Client: What is the target?

Consultant: It is a DUF5615 domain-containing protein from Alphaproteobacteria, possibly just one domain of it.

Client: My binder is an antibody Fv with a heavy chain (HC) and a light chain (LC), each numbered sequentially.

Target: MRFLADENVSRLVIERLRDESHDVLSVAETIPGAPDDDILNAADADGRILITEDRDFGEMAVRQRLALRGVILLELDRLANAAEANAVAEVVATHSERLAGNLTRTGGGGRGNLRAR

Starting binder: VH: QVQLVQSGAEVKKPGESLKISCKGSGYDFTQYSIGWVRQKPGKGLEWVGIIATFAPIIRYSPSFQGLVTFSADKSSSTAYLQWSSLQASDTAIYYCARHGGETEAGAMDVWGQGTTVTVSS VL: QSVLTQPPSASGTPGQRVTISCSGGSSNIGTNDVNWYQQLPATAPKLLIYNNDKRPSGVSDRFSGSKSGTSASLAISGLQSVDEADYFCAAYDSKEAITLFGGGTKLTVL

Co-folded model of the target and the binder:
Amino acid sequence: MRFLADENVSRLVIERLRDESHDVLSVAETIPGAPDDDILNAADADGRILITEDRDFGEMAVRQRLALRGVILLELDRLANAAEANAVAEVVATHSERLAGNLTRTGGGGRGNLRAR
Amino acid sequence: QVQLVQSGAEVKKPGESLKISCKGSGYDFTQYSIGWVRQKPGKGLEWVGIIATFAPIIRYSPSFQGLVTFSADKSSSTAYLQWSSLQASDTAIYYCARHGGETEAGAMDVWGQGTTVTVSS
Amino acid sequence: QSVLTQPPSASGTPGQRVTISCSGGSSNIGTNDVNWYQQLPATAPKLLIYNNDKRPSGVSDRFSGSKSGTSASLAISGLQSVDEADYFCAAYDSKEAITLFGGGTKLTVL
């Protein structure tokens, strides 16, 4: 699968997804400081699922139909880095068909999805 | 055999325009951004800015905002640095370097050989 | 444009260990990784250390990096005449959203 990781996404998350043969571009590695609108446009233009820790950014992107391939929201503020990477890998493996047009949360197992129209 | 090859040296007059190039080979051009770095004679390195190659995202250093323009062409794996009106103070070597990839976060791991730009007053 | 602070020069004799410091602030070195570049005379810079302490393939283990707080250090052990070059630190500044370079350190091998 193809992902665009927001600037604040940890290296362990990125490495874990790459180890599972996913195509992950990182804003932090390539163009740090890119504005949110540019990140959204890049995700859609390049056919990538956005990964972010920013709840407001992730929710806005889905509600405004600016992230057509979907958003994975990292809600791992109290987890160890390895648990963070494992949670993302599990969500990708189990929710792959439901990522497009949705907000998928990694924290707390079963937080609601926001669906773009 | 990853490399960045820059266009040749330029001698210009104040007020002239210029476009220099940086061609990548041996890697997927769309997986890395291209950064531009200036080095004036006898001086250190200055970050000019960065352009993504996978999407139209450009960031300029505030010192260069409005003075230069970046562009990239995915089909030719080439990035460009452009001035609409050169000044004598633009005399320097201009390097391109790639940012990102699977090995290094934020580092400029491959550099072009540099393009010497001389603007005679 | 802000710069990171490096000593303008450093020196050593063959076989010695030399360190080059790089000082910044909380919005750059304090929160972001430090990279180091070597520039041999009349050549392009070359990545020497990335992510504070990692070496690219092909870089000698005589080069090492470290970071503490808002400062970073490059160490060169077993100094050789071929190490005579300019050395630059670099870090992303999150507040200004730019890459900062240090002013550079000219290393002389006596």
């Amino acid at each position: 699968m193809r992902f665009l990781a927001d600037e604040n996404v940890s290296r362990l998350v990125i490495e874990r997804l790459r180890d599972e043969s996913h195509d992950v571009l990182s804003v932090a590695e390539t163009i740090p400081g890119a504005p949110d609108d540019d990140i959204l446009n890049a995700a859609d233009a390049d056919g990538r699922i956005l990964i972010t820790e920013d709840r407001d950014f992730g929710e806005m992107a889905v509600r405004q139909r600016l992230a057509l391939r979907g958003v994975i929201l990292l809600e791992l503020d109290r987890l160890a880095n390895a648990a963070e990477a494992n949670a993302v890998a599990e969500v990708v493996a189990t929710h792959s068909e439901r990522l497009a047009g949705n907000l998928t949360r990694t924290g707390g197992g079963g937080r609601g999805n926001l669906r773009a129209r | 055999q990853v490399q960045l090859v820059q266009s040749g040296a330029e001698v210009k007059k104040p007020g002239e325009s210029l476009k220099i190039s940086c061609k990548g080979s041996g890697y997927d051009f769309t997986q890395y951004s291209i950064g531009w770095v200036r080095q004036k004679p006898g001086k250190g390195l200055e970050w000019v800015g960065i352009i993504a190659t996978f999407a139209p995202i450009i960031r300029y250093s505030p010192s260069f905002q409005g003075l230069v323009t970046f562009s990239a062409d995915k089909s030719s794996s080439t990035a460009y640095l452009q001035w609409s009106s050169l000044q004598a103070s633009d005399t320097a070597i201009y390097y391109c370097a790639r940012h990102g990839g699977e090995t290094e976060a934020g580092a400029m791991d491959v550099w072009g050989q540099g393009t010497t730009v001389t603007v005679s007053s | 444009q802000s710069v990171l602070t490096q000593p303008p020069s450093a020196s050593g004799t063959p076989g010695q260990r030399v360190t080059i410091s790089c000082s910044g602030g909380s919005s750059n070195i304090g929160t972001n990784d430090v990279n180091w570049y070597q520039q041999l005379p009349a050549t392009a810079p070359k990545l020497l250390i990335y992510n504070n302490d990692k070496r690219p393939s092909g870089v000698s283990d005589r080069f090492s990096g470290s970071k503490s707080g808002t400062s970073a250090s490059l160490a060169i052990s077993g100094l050789q005449s071929v190490d005579e070059a300019d050395y630059f630190c670099a870090a992303y500044d999150s507040k200004e959203a730019i890459t900062l370079f240090g002013g550079g350190t000219k290393l002389t091998v006596l």

Where does it sit?

Consultant: It covers the target's Leu25 on a strand, the helix-to-loop stretch from Glu29 to Gly33, and Asp38 and Ala42 on another helix. All structures and binding effects here are computed, not measured in a laboratory.

Client: HC Gln31 rests against target Leu25, and LC Asn51 grazes target Arg11. How do you rate HC Gln31→Leu with LC Asn51→Glu?

Consultant: The pair is predicted to hurt badly. No reliable pose emerges, so neither mutation can be singled out. The starting design remains the reference, our best so far.

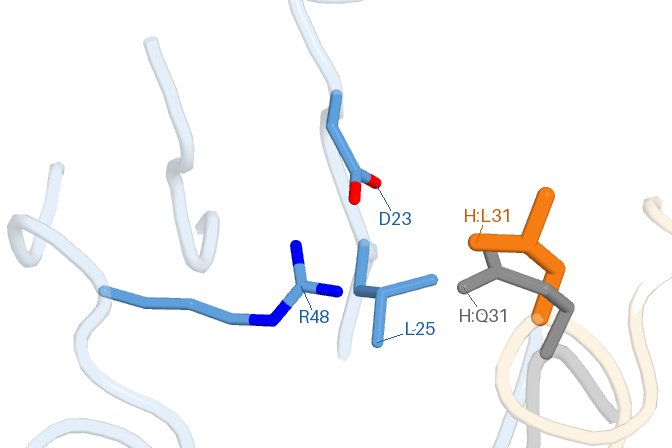
HC Gln31→Leu near target Asp23, Leu25 and Arg48, with the old side chain gray, the new one orange and target residues blue. Throughout, dashed lines are the polar contacts of just the one model drawn; the discussion ignores those that don't recur across predictions.

Client: HC Ser33 lies against target Thr30 and hydrogen-bonds to its backbone. Is the Ser33→Lys variant likely to gain or lose affinity?

Consultant: Likely to lose a great deal. It has no convincing pose, probably because a long, charged side chain cannot fit where serine approaches the backbone so closely.

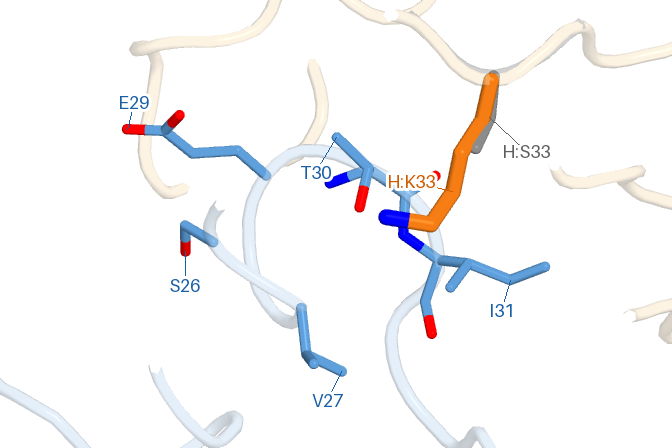
HC Ser33→Lys, overlaid on the earlier pose, near target Glu29, Thr30 and Ile31.

Client: HC Phe54 contacts target Leu25, Thr30 and Ala42, while LC Asp33 brushes target Arg11. Does HC Phe54→Tyr with LC Asp33→Trp improve binding?

Consultant: No, the prediction is roughly neutral, so the reference stays. Tyrosine keeps those contacts, reaches target Leu4 and hydrogen-bonds to Thr30, while tryptophan finds no lasting partner. Losses elsewhere, including HC Gly100's backbone bond to target Glu29, may offset the gains.

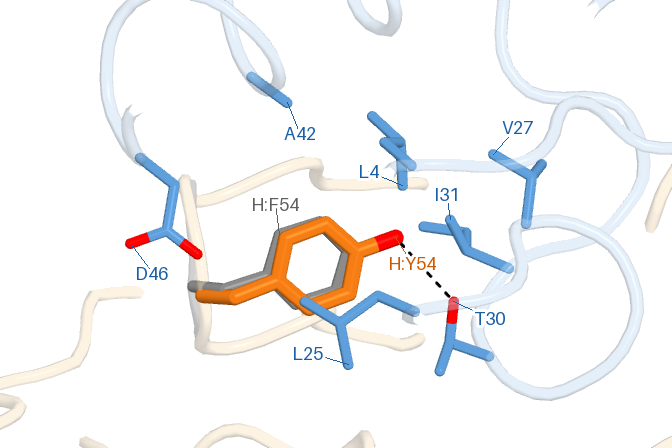
HC Phe54→Tyr among target Leu4, Leu25, Thr30 and Ala42.

Client: HC Ala52 touches target Ile31, and HC Gly100 has that bond to Glu29. Does the antibody bind better with Ala52→Thr and Gly100→Gln?

Consultant: No, it is predicted to bind far worse, with no dependable pose. Both mutations enlarge small residues close to the target, so either could cause crowding.

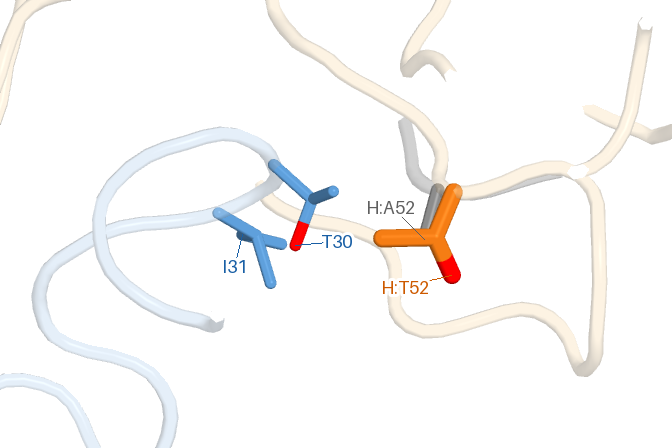
HC Ala52→Thr beside target Thr30 and Ile31.

Client: HC Gly106, in CDR-H3, only skims target Ala28 and Glu29. Would Gly106→Gln disrupt binding?

Consultant: No, it enhances predicted binding and becomes the reference. Glutamine makes no stable target contact, but HC Gln31 now hydrogen-bonds to target Arg18, and HC Phe54 trades target Thr30 for Leu4 and Asp46. HC Arg59 lets go of target Gly33. Replacing a flexible glycine may reshape the loop and reseat the antibody.

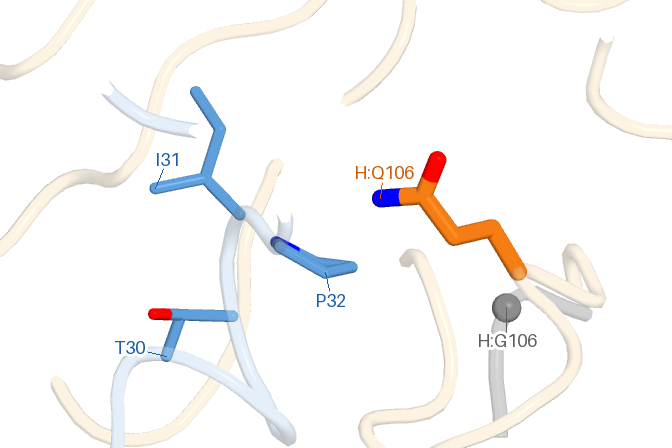
HC Gly106→Gln, with the old binder overlaid on the new pose, near target Thr30, Ile31 and Pro32.

Client: HC Thr103 has no consistent contact with the target. Does Thr103→Asp weaken or strengthen the association?

Consultant: It weakens it in the model, so threonine stays. Aspartate finds no regular partner either, and the contacts leave the loss unexplained.

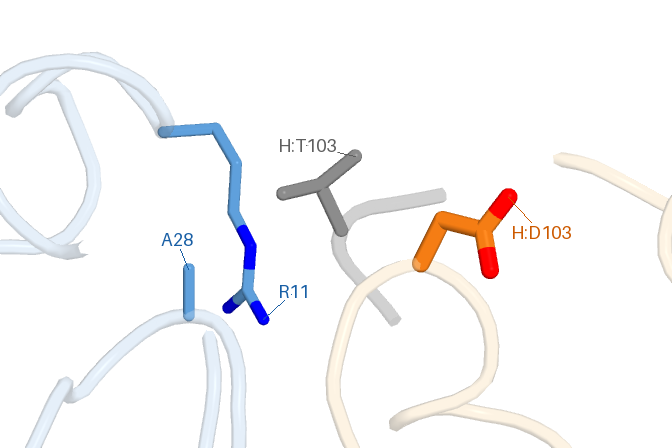
HC Thr103→Asp with target Arg11 and Ala28.

Client: HC Phe54 now meets target Leu4, Leu25, Ala42 and Asp46, while HC Gln106 has no steady partner. Do Phe54→Met and Gln106→Phe help or hurt?

Consultant: Together they are expected to hurt severely, and no credible pose forms. Methionine may fill that largely nonpolar patch less well than a flat ring, but losing the helpful glutamine could matter too.

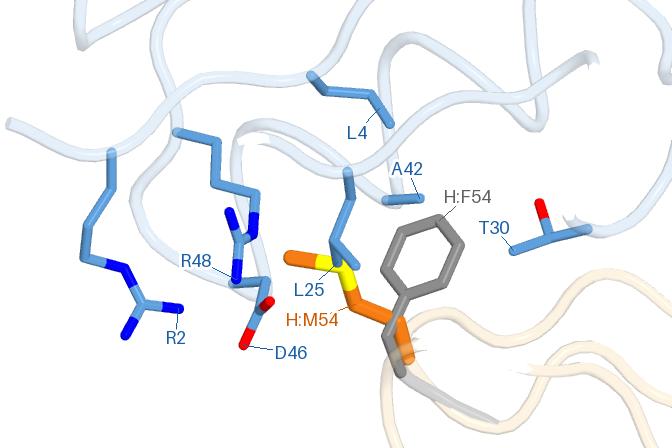
HC Phe54→Met, overlaid on the earlier pose, among target Leu4, Leu25, Ala42 and Asp46.

Client: HC Gly101 grazes target Glu29, and LC Thr31 makes no lasting contact. Should HC Gly101→Arg with LC Thr31→Ser gain or lose affinity?

Consultant: It is likely to gain, and both mutations enter the reference. Serine has no steady contact, and arginine sits near target Arg18 despite their like charges. However, HC Glu102 gains a salt bridge to Arg18, HC Thr103 meets target Arg11, and HC Gln31 leaves target Arg18 and Leu25 to hydrogen-bond with Asp23. That rearrangement may explain the gain, though neither mutation can be credited alone.

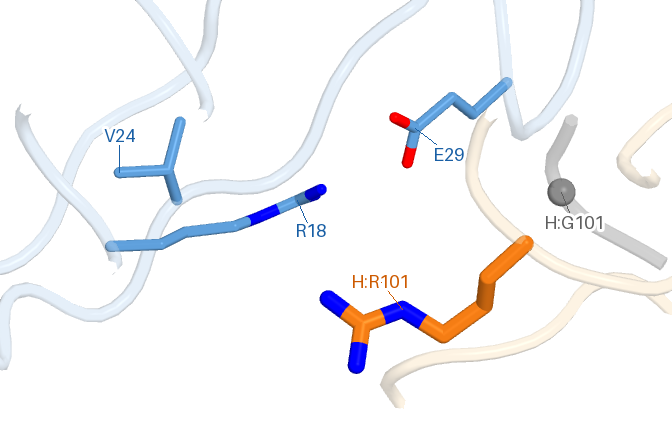
HC Gly101→Arg, with the old binder overlaid on the new pose, near target Arg18, Val24 and Glu29.

Client: HC Ala52 still sits against target Ile31. Does Ala52→Trp improve binding?

Consultant: No, it makes predicted binding worse. Tryptophan reaches target Leu4, Leu25 and Thr30 as well as Ile31, but HC Phe54 loses Leu4, HC Ile57 slips from target Ala42 toward Ala34, and HC Gln31 loses its bond to Asp23. The bulky ring seems to displace its neighbours.

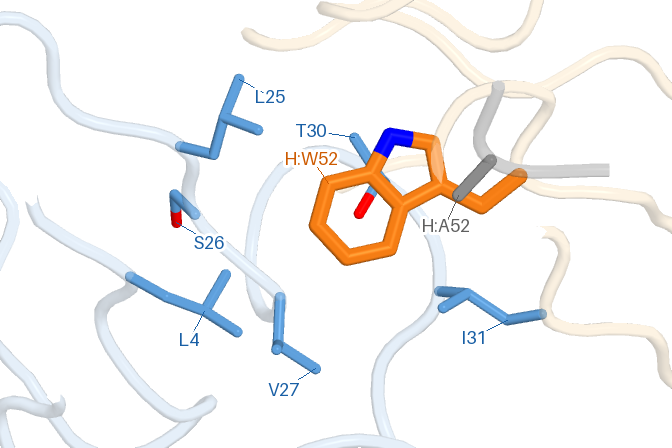
HC Ala52→Trp among target Leu4, Leu25, Thr30 and Ile31.

Client: HC Glu102 pairs with target Arg18, and HC Ala105 rests on target Glu29. Is binding better with Glu102→Asn and Ala105→Tyr?

Consultant: No, it is predicted to be worse. Asparagine lies against Glu29, tyrosine reaches target Pro32, and both the salt bridge and HC Gln31's bond to target Asp23 disappear. Losing the charge pair is a plausible cause, although tyrosine's bulk may contribute.

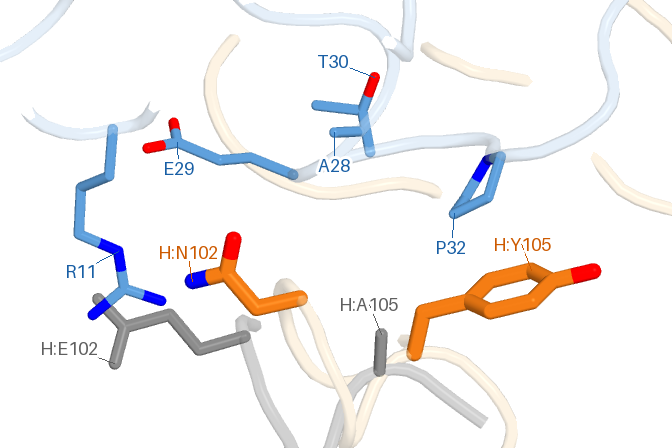
HC Glu102→Asn and Ala105→Tyr, with the old binder overlaid on the new pose, near target Glu29, Thr30 and Pro32.

Client: In the reference, HC Gln31 hydrogen-bonds to target Asp23. Would Gln31→Ser disrupt binding?

Consultant: Yes, modelled binding suffers. Serine only brushes target Leu25 and Thr30, and is probably too short to reach Asp23.

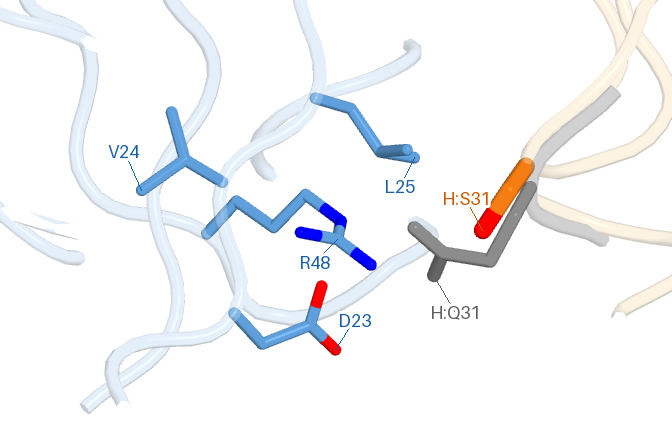
HC Gln31→Ser near target Asp23, Val24 and Leu25.

Client: HC Thr30 skims target Leu25, and HC Arg101 lies near target Arg18. Does the variant with Thr30→Leu and Arg101→Leu weaken or strengthen the association?

Consultant: It weakens it greatly in the prediction. HC Leu30 still only skims Leu25, and HC Leu101 settles on target Glu29. The links from HC Glu102 to Arg18 and HC Gln31 to target Asp23 vanish, as does HC Phe54's contact with target Asp46. Arginine may support this arrangement despite its charge, but the paired mutation leaves that uncertain.

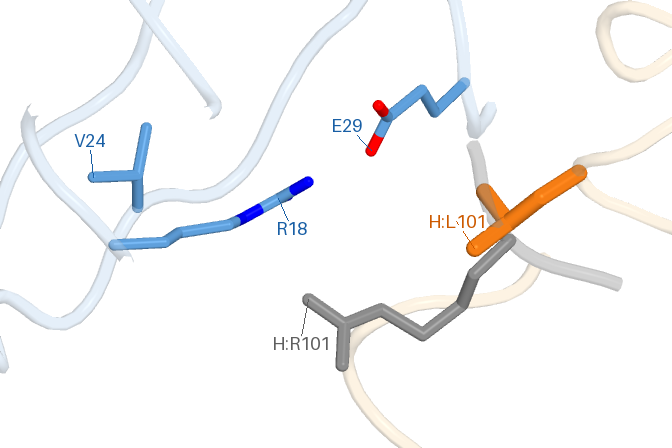
HC Arg101→Leu near target Arg18, Val24 and Glu29.

Client: HC Ile57 nestles against target Ile31, Asp38 and Ala42. How do you rate Ile57→Leu?

Consultant: Neutral in the model, so isoleucine stays. Leucine touches the same residues, suggesting that either branched hydrocarbon suits this spot.

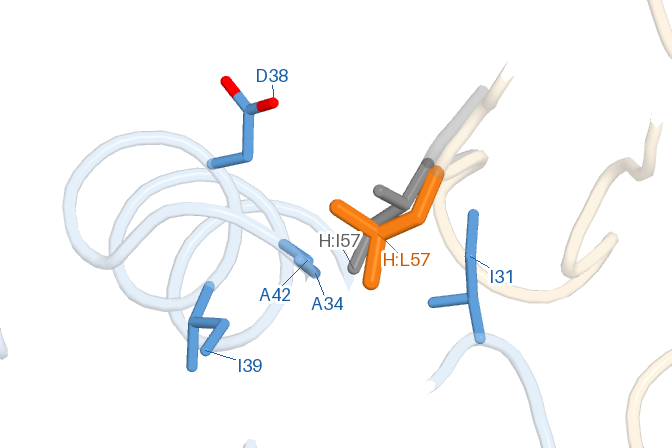
HC Ile57→Leu beside target Ile31, Asp38 and Ala42.

Client: HC Gln31 bonds to target Asp23, and HC Ile58 grazes target Ile31. Are Gln31→Arg and Ile58→Val likely to gain or lose affinity together?

Consultant: Likely to lose it. Arginine forms a salt bridge with Asp23 and contacts target Leu25, while valine still just grazes Ile31. These contacts do not explain the decline, and either mutation could be responsible.

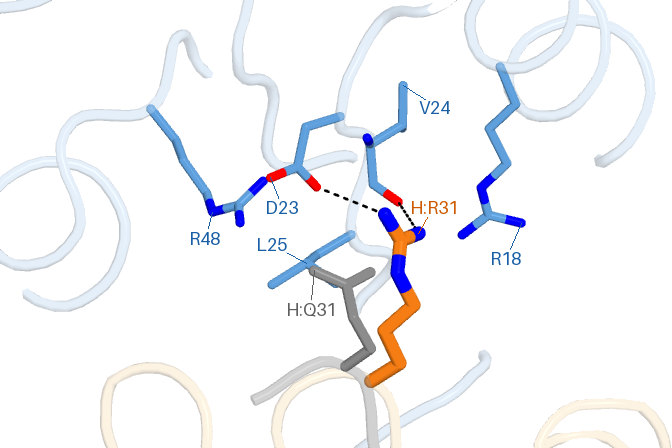
HC Gln31→Arg near target Arg18, Asp23, Leu25 and Arg48.

Client: HC Thr103 now rests against target Arg11. Does Thr103→Asp improve binding on this reference?

Consultant: Yes, in the prediction, and it becomes the new reference. Aspartate has no steady target contact, but HC Arg101 gains a hydrogen bond to the backbone of target Val24. The same mutation hurt before Arg101 was present, so it may work by helping position that arginine.

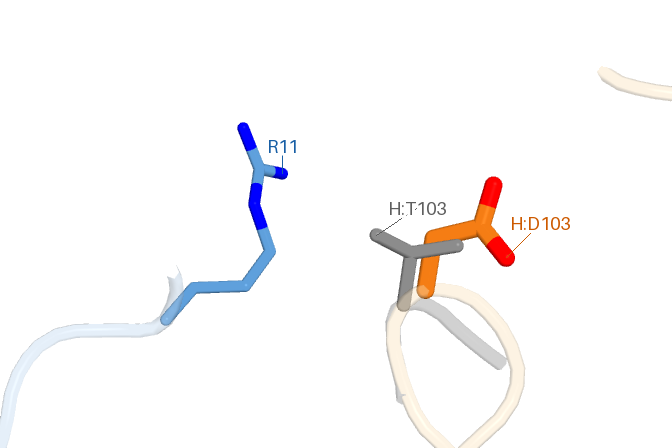
HC Thr103→Asp with target Arg11.

Client: LC Tyr92 lies on target Pro32 and hydrogen-bonds to its backbone. Does the antibody bind better with Tyr92→Leu?

Consultant: No, predicted binding is about the same, and tyrosine stays. Leucine keeps the packing without the hydrogen bond, suggesting that covering the proline matters more.

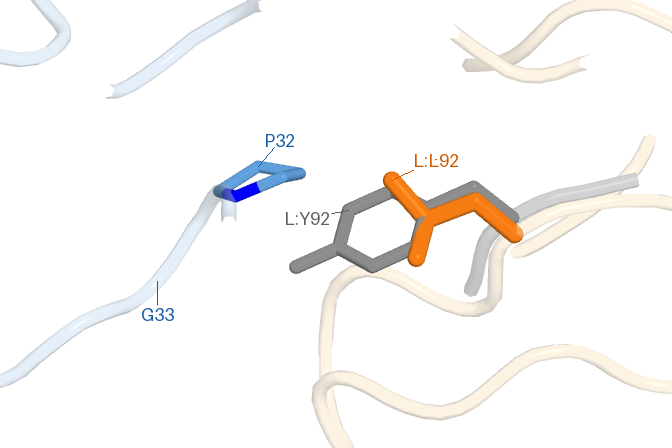
LC Tyr92→Leu beside target Pro32 and Gly33.

Client: Which design is best overall?

Consultant: The one carrying HC Gly101→Arg, Thr103→Asp and Gly106→Gln, with LC Thr31→Ser. It is predicted to bind far better than the start, with moderate confidence in the interface.

Final binder: VH: QVQLVQSGAEVKKPGESLKISCKGSGYDFTQYSIGWVRQKPGKGLEWVGIIATFAPIIRYSPSFQGLVTFSADKSSSTAYLQWSSLQASDTAIYYCARHGREDEAQAMDVWGQGTTVTVSS VL: QSVLTQPPSASGTPGQRVTISCSGGSSNIGSNDVNWYQQLPATAPKLLIYNNDKRPSGVSDRFSGSKSGTSASLAISGLQSVDEADYFCAAYDSKEAITLFGGGTKLTVL

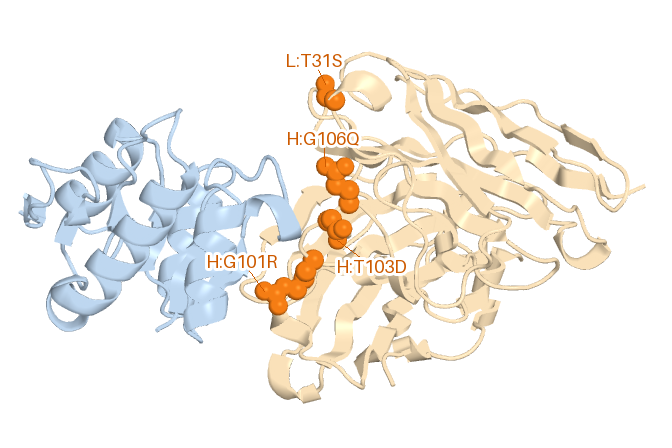
The whole final complex, with the target pale blue, the binder pale orange and side chains that differ from the start as orange spheres.

Client: What does this target want from a binder?

Consultant: The predictions favor a nonpolar core. That means an aromatic ring at HC 54 over target Leu4, Leu25 and Ala42, isoleucine or leucine at HC 57, and HC Ile50 and Ala52 against target Ile31. Tyrosine or leucine at LC 92 covers target Pro32.

Around that core, they favor polar partners: HC Gln31 for target Asp23, HC Glu102 for target Arg18, and framework HC Lys74 for target Asp46. HC Ser33, Arg59 and Arg101 hydrogen-bond to the target's backbone. HC Gln106 appears to help indirectly, as does HC Asp103, though only in the background containing Arg101.

They argue against bulk at HC 33 or 52, shortening HC Gln31, and, less certainly, stripping the charges from HC 101 and 102. Extra contacts or a new salt bridge do not by themselves make a better predicted binder.